# Reading a minibinder's interface with an HPt domain

The starting design is a 78-residue minibinder that lays two helices against a mostly helical face of its target, an HPt domain-containing protein from unclassified Chloroflexota. The structures and binding effects described here may be plausible, but all are computed, not measured.

Target: MRPEDDPPWDADELRAIWEEHRPTTFARVAALERAVVLLAEGRLGDGDARSARREAHSLSGAVSFFGYDEASRIAAELETIFSDATRADPDRLHDMVVKLRSELERLPYTS

Starting design: SERLRREAERLRRLIRIIQRAQRKLAQIVEEAAESPDDDDEARERKERILKKAGLESDFLDEYLASVEAKLRAVEAAL

Predicted structure:
């Protein structure tokens, strides 16, 4: 049995936890959006970068747990970008955080 | 108060759900660690599983601590 085929909890429990954790999740998205703006303006200091890395790491794990795999990959990539002060294209970073928010606003099983 | 007692029950239930998820992740980690990794695809799959489980475990540890702190505050107010 492959581990990724066996969810650790049922869907109703997951949805209930997601609704409770949602405000924290979107506060972290907002923090990353602000960090991307600061980086694009050349104003992201070392402390802000460290904070953004922690937010991205925590977000990646949380949204992975809730089944948002694309959001998790985006958050992990943002963590890498903030870890070594790499100079990513500001337009790309903007598109990344827009997509991140968009993924998290979807309900995974809504038709 | 009645409101605080209902909140404490909710938080206790949430703690049990989180702990169940932590145990399931531990099983996933054990099963992945025991898997053969003598070819590149098997090794890469194992690494992805362990990395994903590690991220989710960190989240659950943090969340559990947060919920436990909330429960203690509610119990102190009763």
């Amino acid at each position: 049995m492959r581990p990724e085929d066996d969810p650790p909890w049922d869907a109703d429990e997951l949805r209930a936890i997601w609704e409770e954790h949602r405000p924290t999740t979107f506060a972290r998205v907002a923090a990353l959006e602000r960090a991307v703006v600061l980086l694009a303006e050349g104003r992201l200091g070392d402390g802000d970068a460290r904070s953004a890395r922690r937010e991205a790491h925590s977000l990646s794990g949380a949204v992975s747990f809730f089944g948002y795999d694309e959001a998790s990959r985006i958050a992990a990539e943002l963590e890498t970008i903030f870890s070594d002060a790499t100079r990513a294209d500001p337009d790309r970073l903007h598109d990344m955080v827009v997509k991140l928010r968009s993924e998290l606003e979807r309900l995974p099983y809504t038709s | 108060s009645e409101r605080l007692r209902r909140e404490a029950e909710r938080l206790r239930r949430l703690i049990r759900i989180i702990q169940r998820a932590q145990r399931k992740l531990a099983q996933i980690v054990e099963e992945a660690a025991e898997s053969p990794d003598d070819d590149d695809e098997a090794r890469e799959r194992k690494e992805r599983i362990l990395k994903k489980a590690g991220l989710e475990s960190d989240f659950l540890d943090e969340y559990l601590a947060s919920v436990e702190a909330k429960l203690r505050a509610v119990e102190a107010a009763l």

On binder helix 1, R10, R20 and K24 form salt bridges with target E20, E13 and D6, while the binder's L14 and I17 cover target I17. On helix 2, F59 settles among target H21, G61, A62, F65 and F66. Nearby, binder K52 and E56 hydrogen-bond to target S64, and binder E62 pairs with target R28.

All mutations are in the binder, and each mutant is compared with the incumbent, the best design so far.

## The centre of helix 2

What does F59→S do? Prediction: binding is about the same, and the starting design stays. Serine gives up the ring's broad contacts but hydrogen-bonds to the backbone of target A62. Binder D58 loses its bond to target H57, while helix 1 gains packing against target A16 and I17, so gains may offset losses.

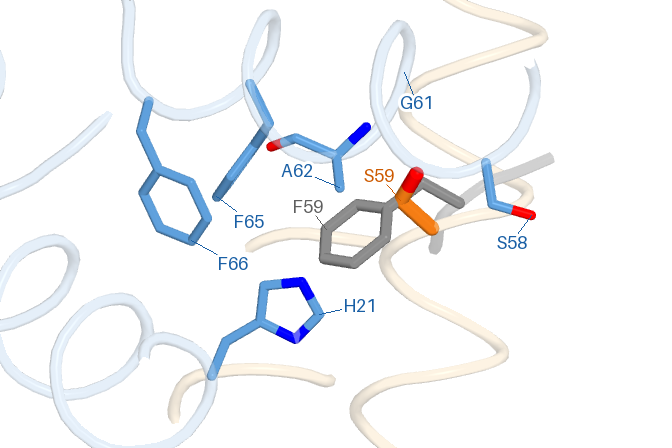
F59→S beside target H21, A62, F65 and F66, with the old side chain gray, the new one orange and target residues blue. Dashes in these pictures mark polar contacts in a single prediction; some don't hold up in repeat predictions, and the text doesn't count them.

How about R20→P with F59→K? Prediction: the pair greatly destabilizes the complex. The mutant cannot be placed reliably, so its contacts are unknown. Proline cannot keep the salt bridge to target E13 and may distort helix 1, while lysine brings charge to a largely nonpolar patch. Either could be responsible.

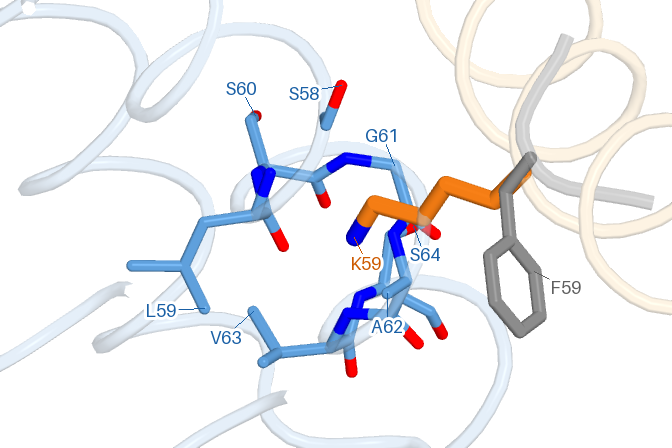
F59→K, laid onto the earlier design's pose, near target G61, A62 and S64.

What happens with F59→Y and L60→M? Prediction: binding is far weaker. Tyrosine touches the same residues as phenylalanine, and methionine still meets target F65, so the contacts do not explain the drop.

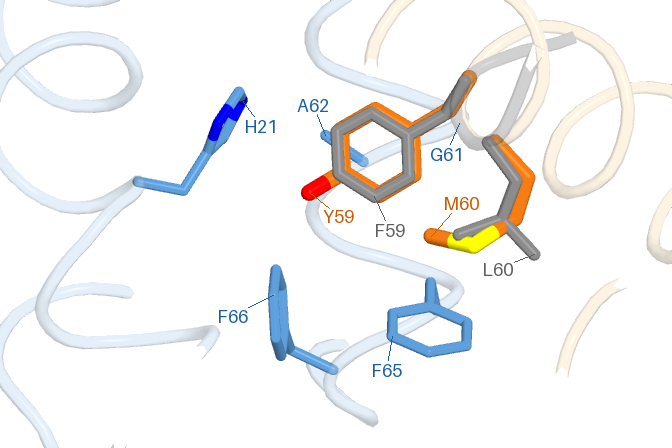
F59→Y and L60→M with target H21, A62, F65 and F66.

And E56→V with F59→D? Prediction: this mutant binds far worse, and no dependable bound arrangement emerges. Valine cannot supply the side-chain hydrogen bond to target S64, and aspartate is probably costly to shield from water beside target F65 and F66.

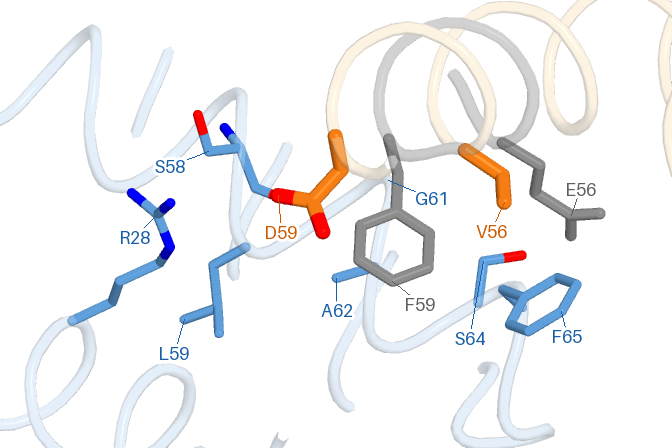
E56→V and F59→D with target R28, A62, S64 and F65.

## The flanking contacts

Does K24→E change anything? Prediction: it is harmless but no gain, and is not kept. This helix 1 position loses its salt bridge to target D6 and now only grazes target P8. The bridge from binder R20 to target E13 also goes, suggesting that neither pair is essential.

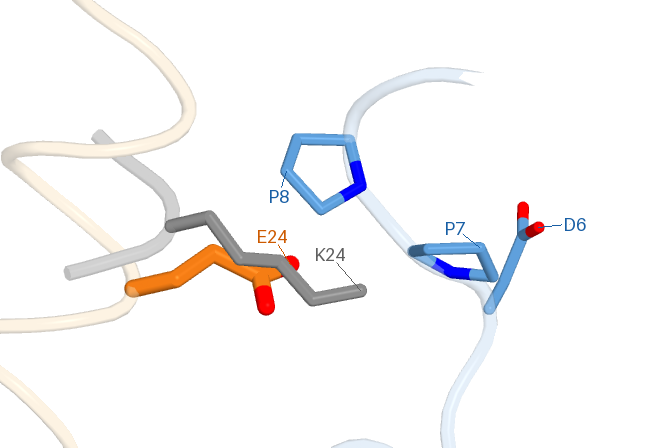
K24→E beside target D6, P7 and P8.

What of E56→K with E62→I? Prediction: together they are very harmful. The binder's placement becomes uncertain. The two glutamates engage target S64 and R28 in the incumbent, and isoleucine cannot pair with arginine, but neither mutation is tested alone.

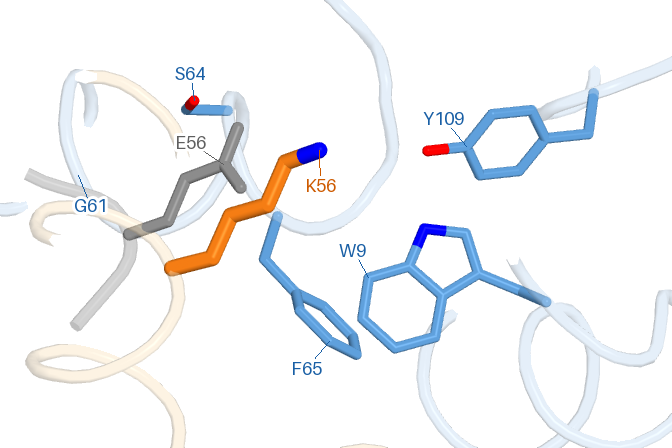
E56→K with target W9, S64 and F65.

How does L55→T fare? Prediction: it binds worse. On helix 2, leucine only brushes target H57, S60 and G61, whereas threonine packs against them. Closer contact is no benefit here, perhaps because threonine is less comfortable in a helix.

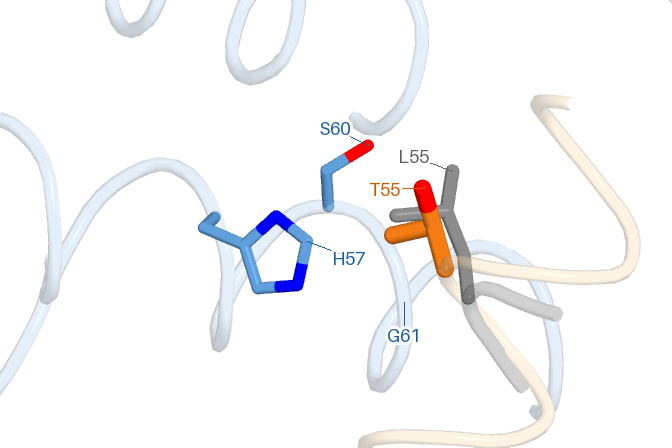
L55→T beside target H57, S60 and G61.

## Around target F65 and I17

What comes of I49→N with E56→L? Prediction: the complex is destabilized. Leucine keeps contact with target F65, but both binder positions 52 and 56 lose their hydrogen bonds to target S64. Position 49 has no lasting target contact before or after, so any effect there is probably indirect.

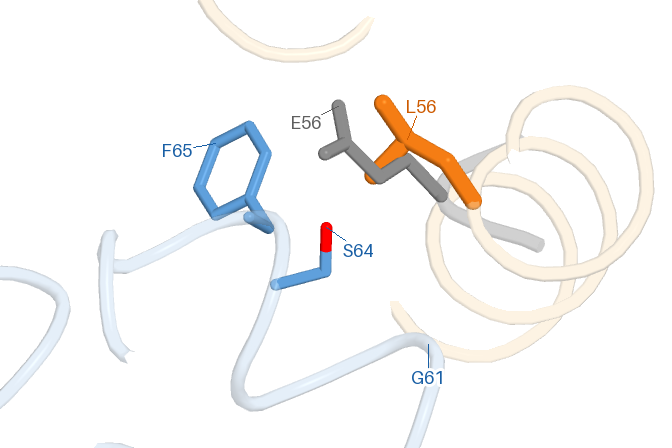
E56→L with target G61, S64 and F65.

What comes of E56→I with Y63→F? Prediction: the complex is stabilized, and this mutant becomes the incumbent. Isoleucine gives up the hydrogen bond to target S64 and stays against target F65. Phenylalanine retains tyrosine's contacts with target I17 and H21 and adds target E20, while binder L14 reaches target A16. Removing the hydroxyl may let the ring sit more snugly, though the credit belongs to the pair.

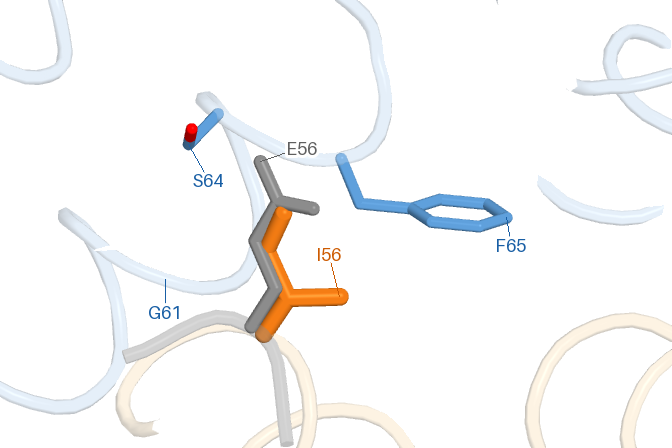
E56→I with target G61, S64 and F65.

Do A21→P and D58→E make a difference? Prediction: binding is stronger, and both are carried forward. In helix 1, proline rests against target W9 and F65, as alanine does. On helix 2, the incumbent's D58 has no stable contact, whereas glutamate hydrogen-bonds to target H57. Its longer reach may help, but the two effects cannot be separated.

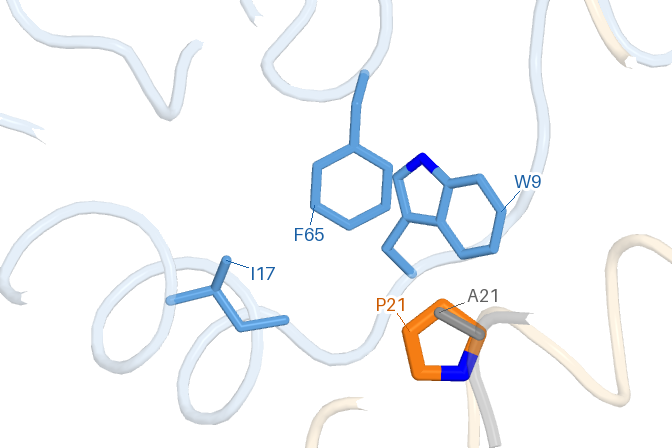
A21→P with target W9, I17 and F65.

What about L14→F with F59→D? Prediction: the mutant binds far worse, with no trustworthy docked structure. Binder L14 fits against target A16, I17 and E20, where a ring may be too bulky. Aspartate again brings charge to the nonpolar patch around target F65.

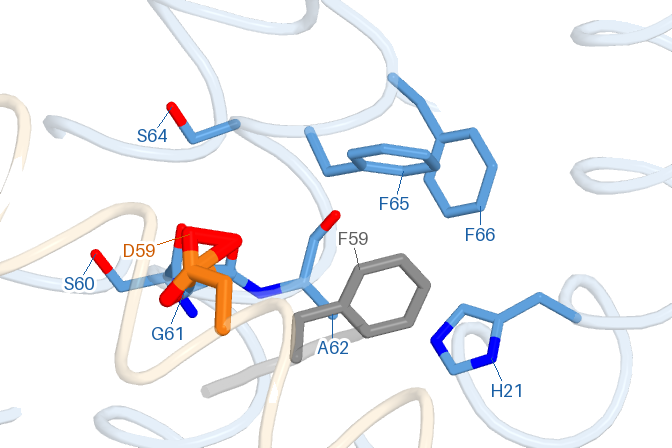
F59→D among target H21, A62, F65 and F66.

Does R20→K matter? Prediction: binding hardly changes, so arginine stays. Lysine loses the packing against target E13 but preserves the salt bridge, as expected of another long, positive side chain.

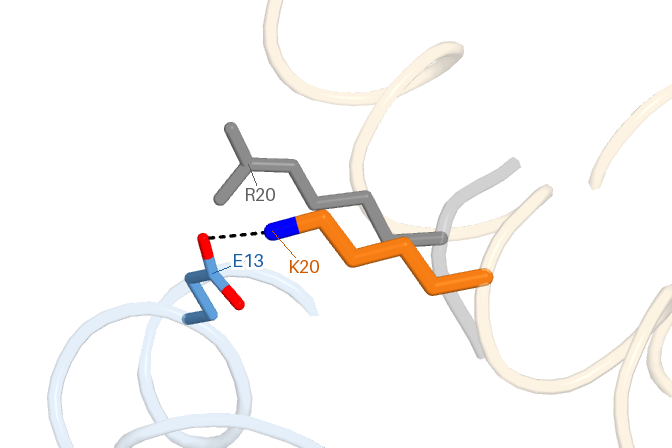
R20→K beside target E13.

And I56→N? Prediction: the swap is harmless, though isoleucine is retained. Asparagine still lies against target F65, while packing with target S64 and the bond from binder E58 to target H57 disappear. Position 56 apparently need not be hydrophobic.

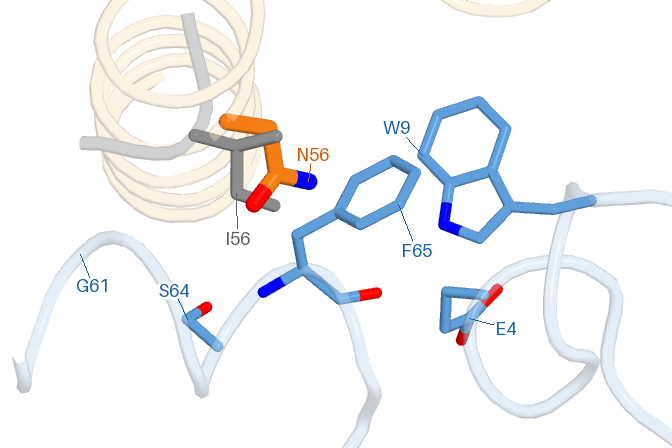
I56→N with target W9, S64 and F65.

## The scaffold around the interface

What does Q19→H do? Prediction: it is helpful, and joins the incumbent. Neither residue holds a contact with the target from this spot on helix 1. Elsewhere, binder L55 gains packing with target H57 and binder R20 loses packing with target E13. These shifts do not clearly explain the gain.

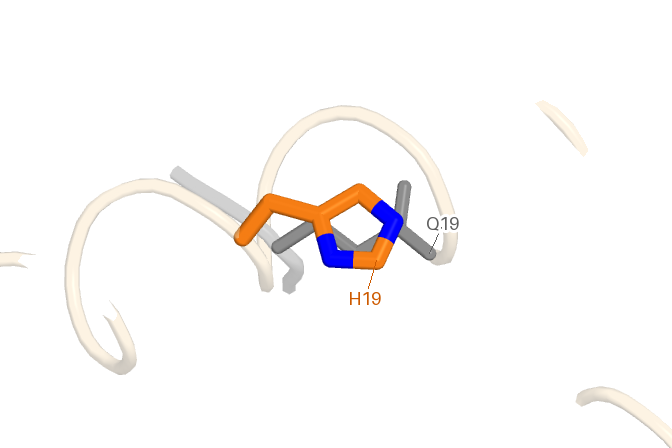
Q19→H, with no target residue near enough to draw.

How do L25→N and S35→A fare? Prediction: binding stays about level, and neither is kept. Position 25 in helix 1 and position 35 in the loop remain off the interface, although binder K24 gains a hydrogen bond to the backbone of target P8.

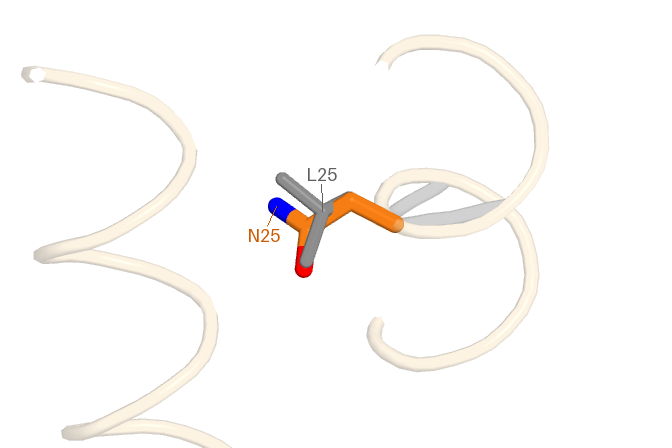
L25→N, with no target residue within drawing range.

What about I49→T? Prediction: there is little effect, and the incumbent stands. This helix 2 position engages the target with neither side chain, and binder L55 slips off target H57 at no apparent cost.

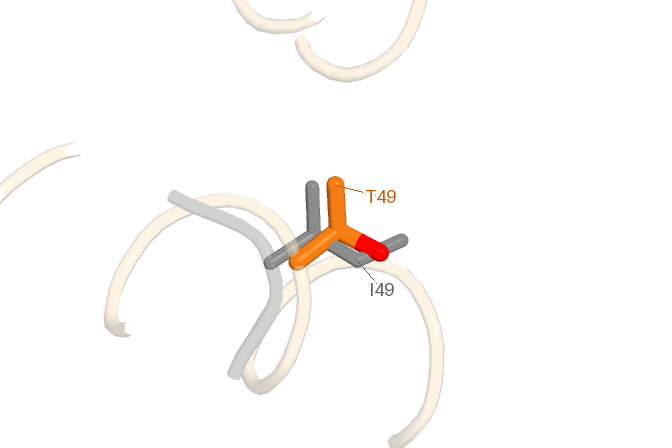
I49→T, with no target residue close enough to show.

What follows from R23→E with A73→G? Prediction: the pair is neutral and is left behind. The positions, one on each helix, lack persistent target contacts either way. Binder V67 gains contact with target E20 as binder L55 loses target H57.

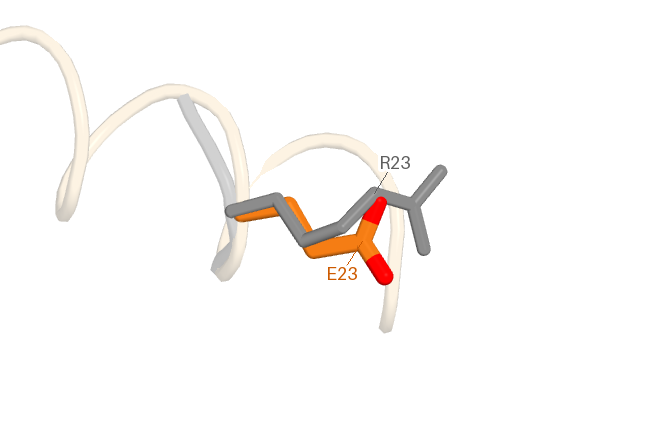
R23→E, with no target residue near enough to appear.

## Facing the target's histidines

What happens with E58→L and F63→H? Prediction: binding is much weaker, and both are discarded. Leucine cannot hydrogen-bond to target H57 and scarcely reaches it. Histidine keeps target E20 and H21 but loses target I17, and binder I56 parts from target S64. Both the polar and the hydrophobic losses may contribute.

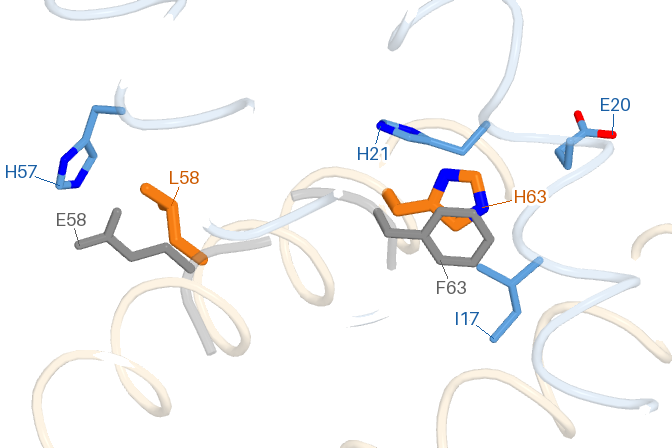
E58→L and F63→H with target I17, E20, H21 and H57.

## The whole interface

The best design carries Q19→H, A21→P, E56→I, D58→E and Y63→F. It is predicted to bind far better than the start, through a confidently modelled interface.

Final design: SERLRREAERLRRLIRIIHRPQRKLAQIVEEAAESPDDDDEARERKERILKKAGLISEFLDEFLASVEAKLRAVEAAL

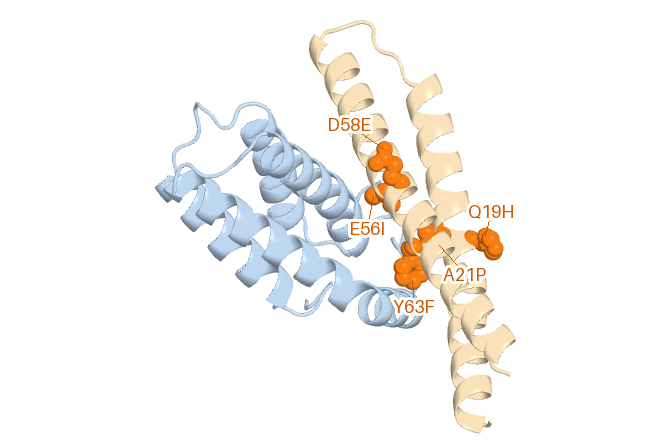
The final complex, with the target pale blue, the binder pale orange and side chains that differ from the start as orange spheres.

The predictions favor a nonpolar centre: binder P21, I56, F59 and L60 around target F65, and binder L14, I17, I18 and F63 over target I17. Small, uncharged polar residues can be tolerated, as serine at 59 and asparagine at 56 show. Around that centre, the favored design offers glutamates at 58 and 62 to target H57 and R28, and positive residues at 10 and 70 to target E20. The salt bridges from binder positions 20 and 24 appear dispensable.

The predictions argue against threonine at 55 and against charge at 59, though charge there is only tried alongside other mutations. They also disfavor the pairs F59→Y with L60→M, E56→K with E62→I, I49→N with E56→L, and E58→L with F63→H.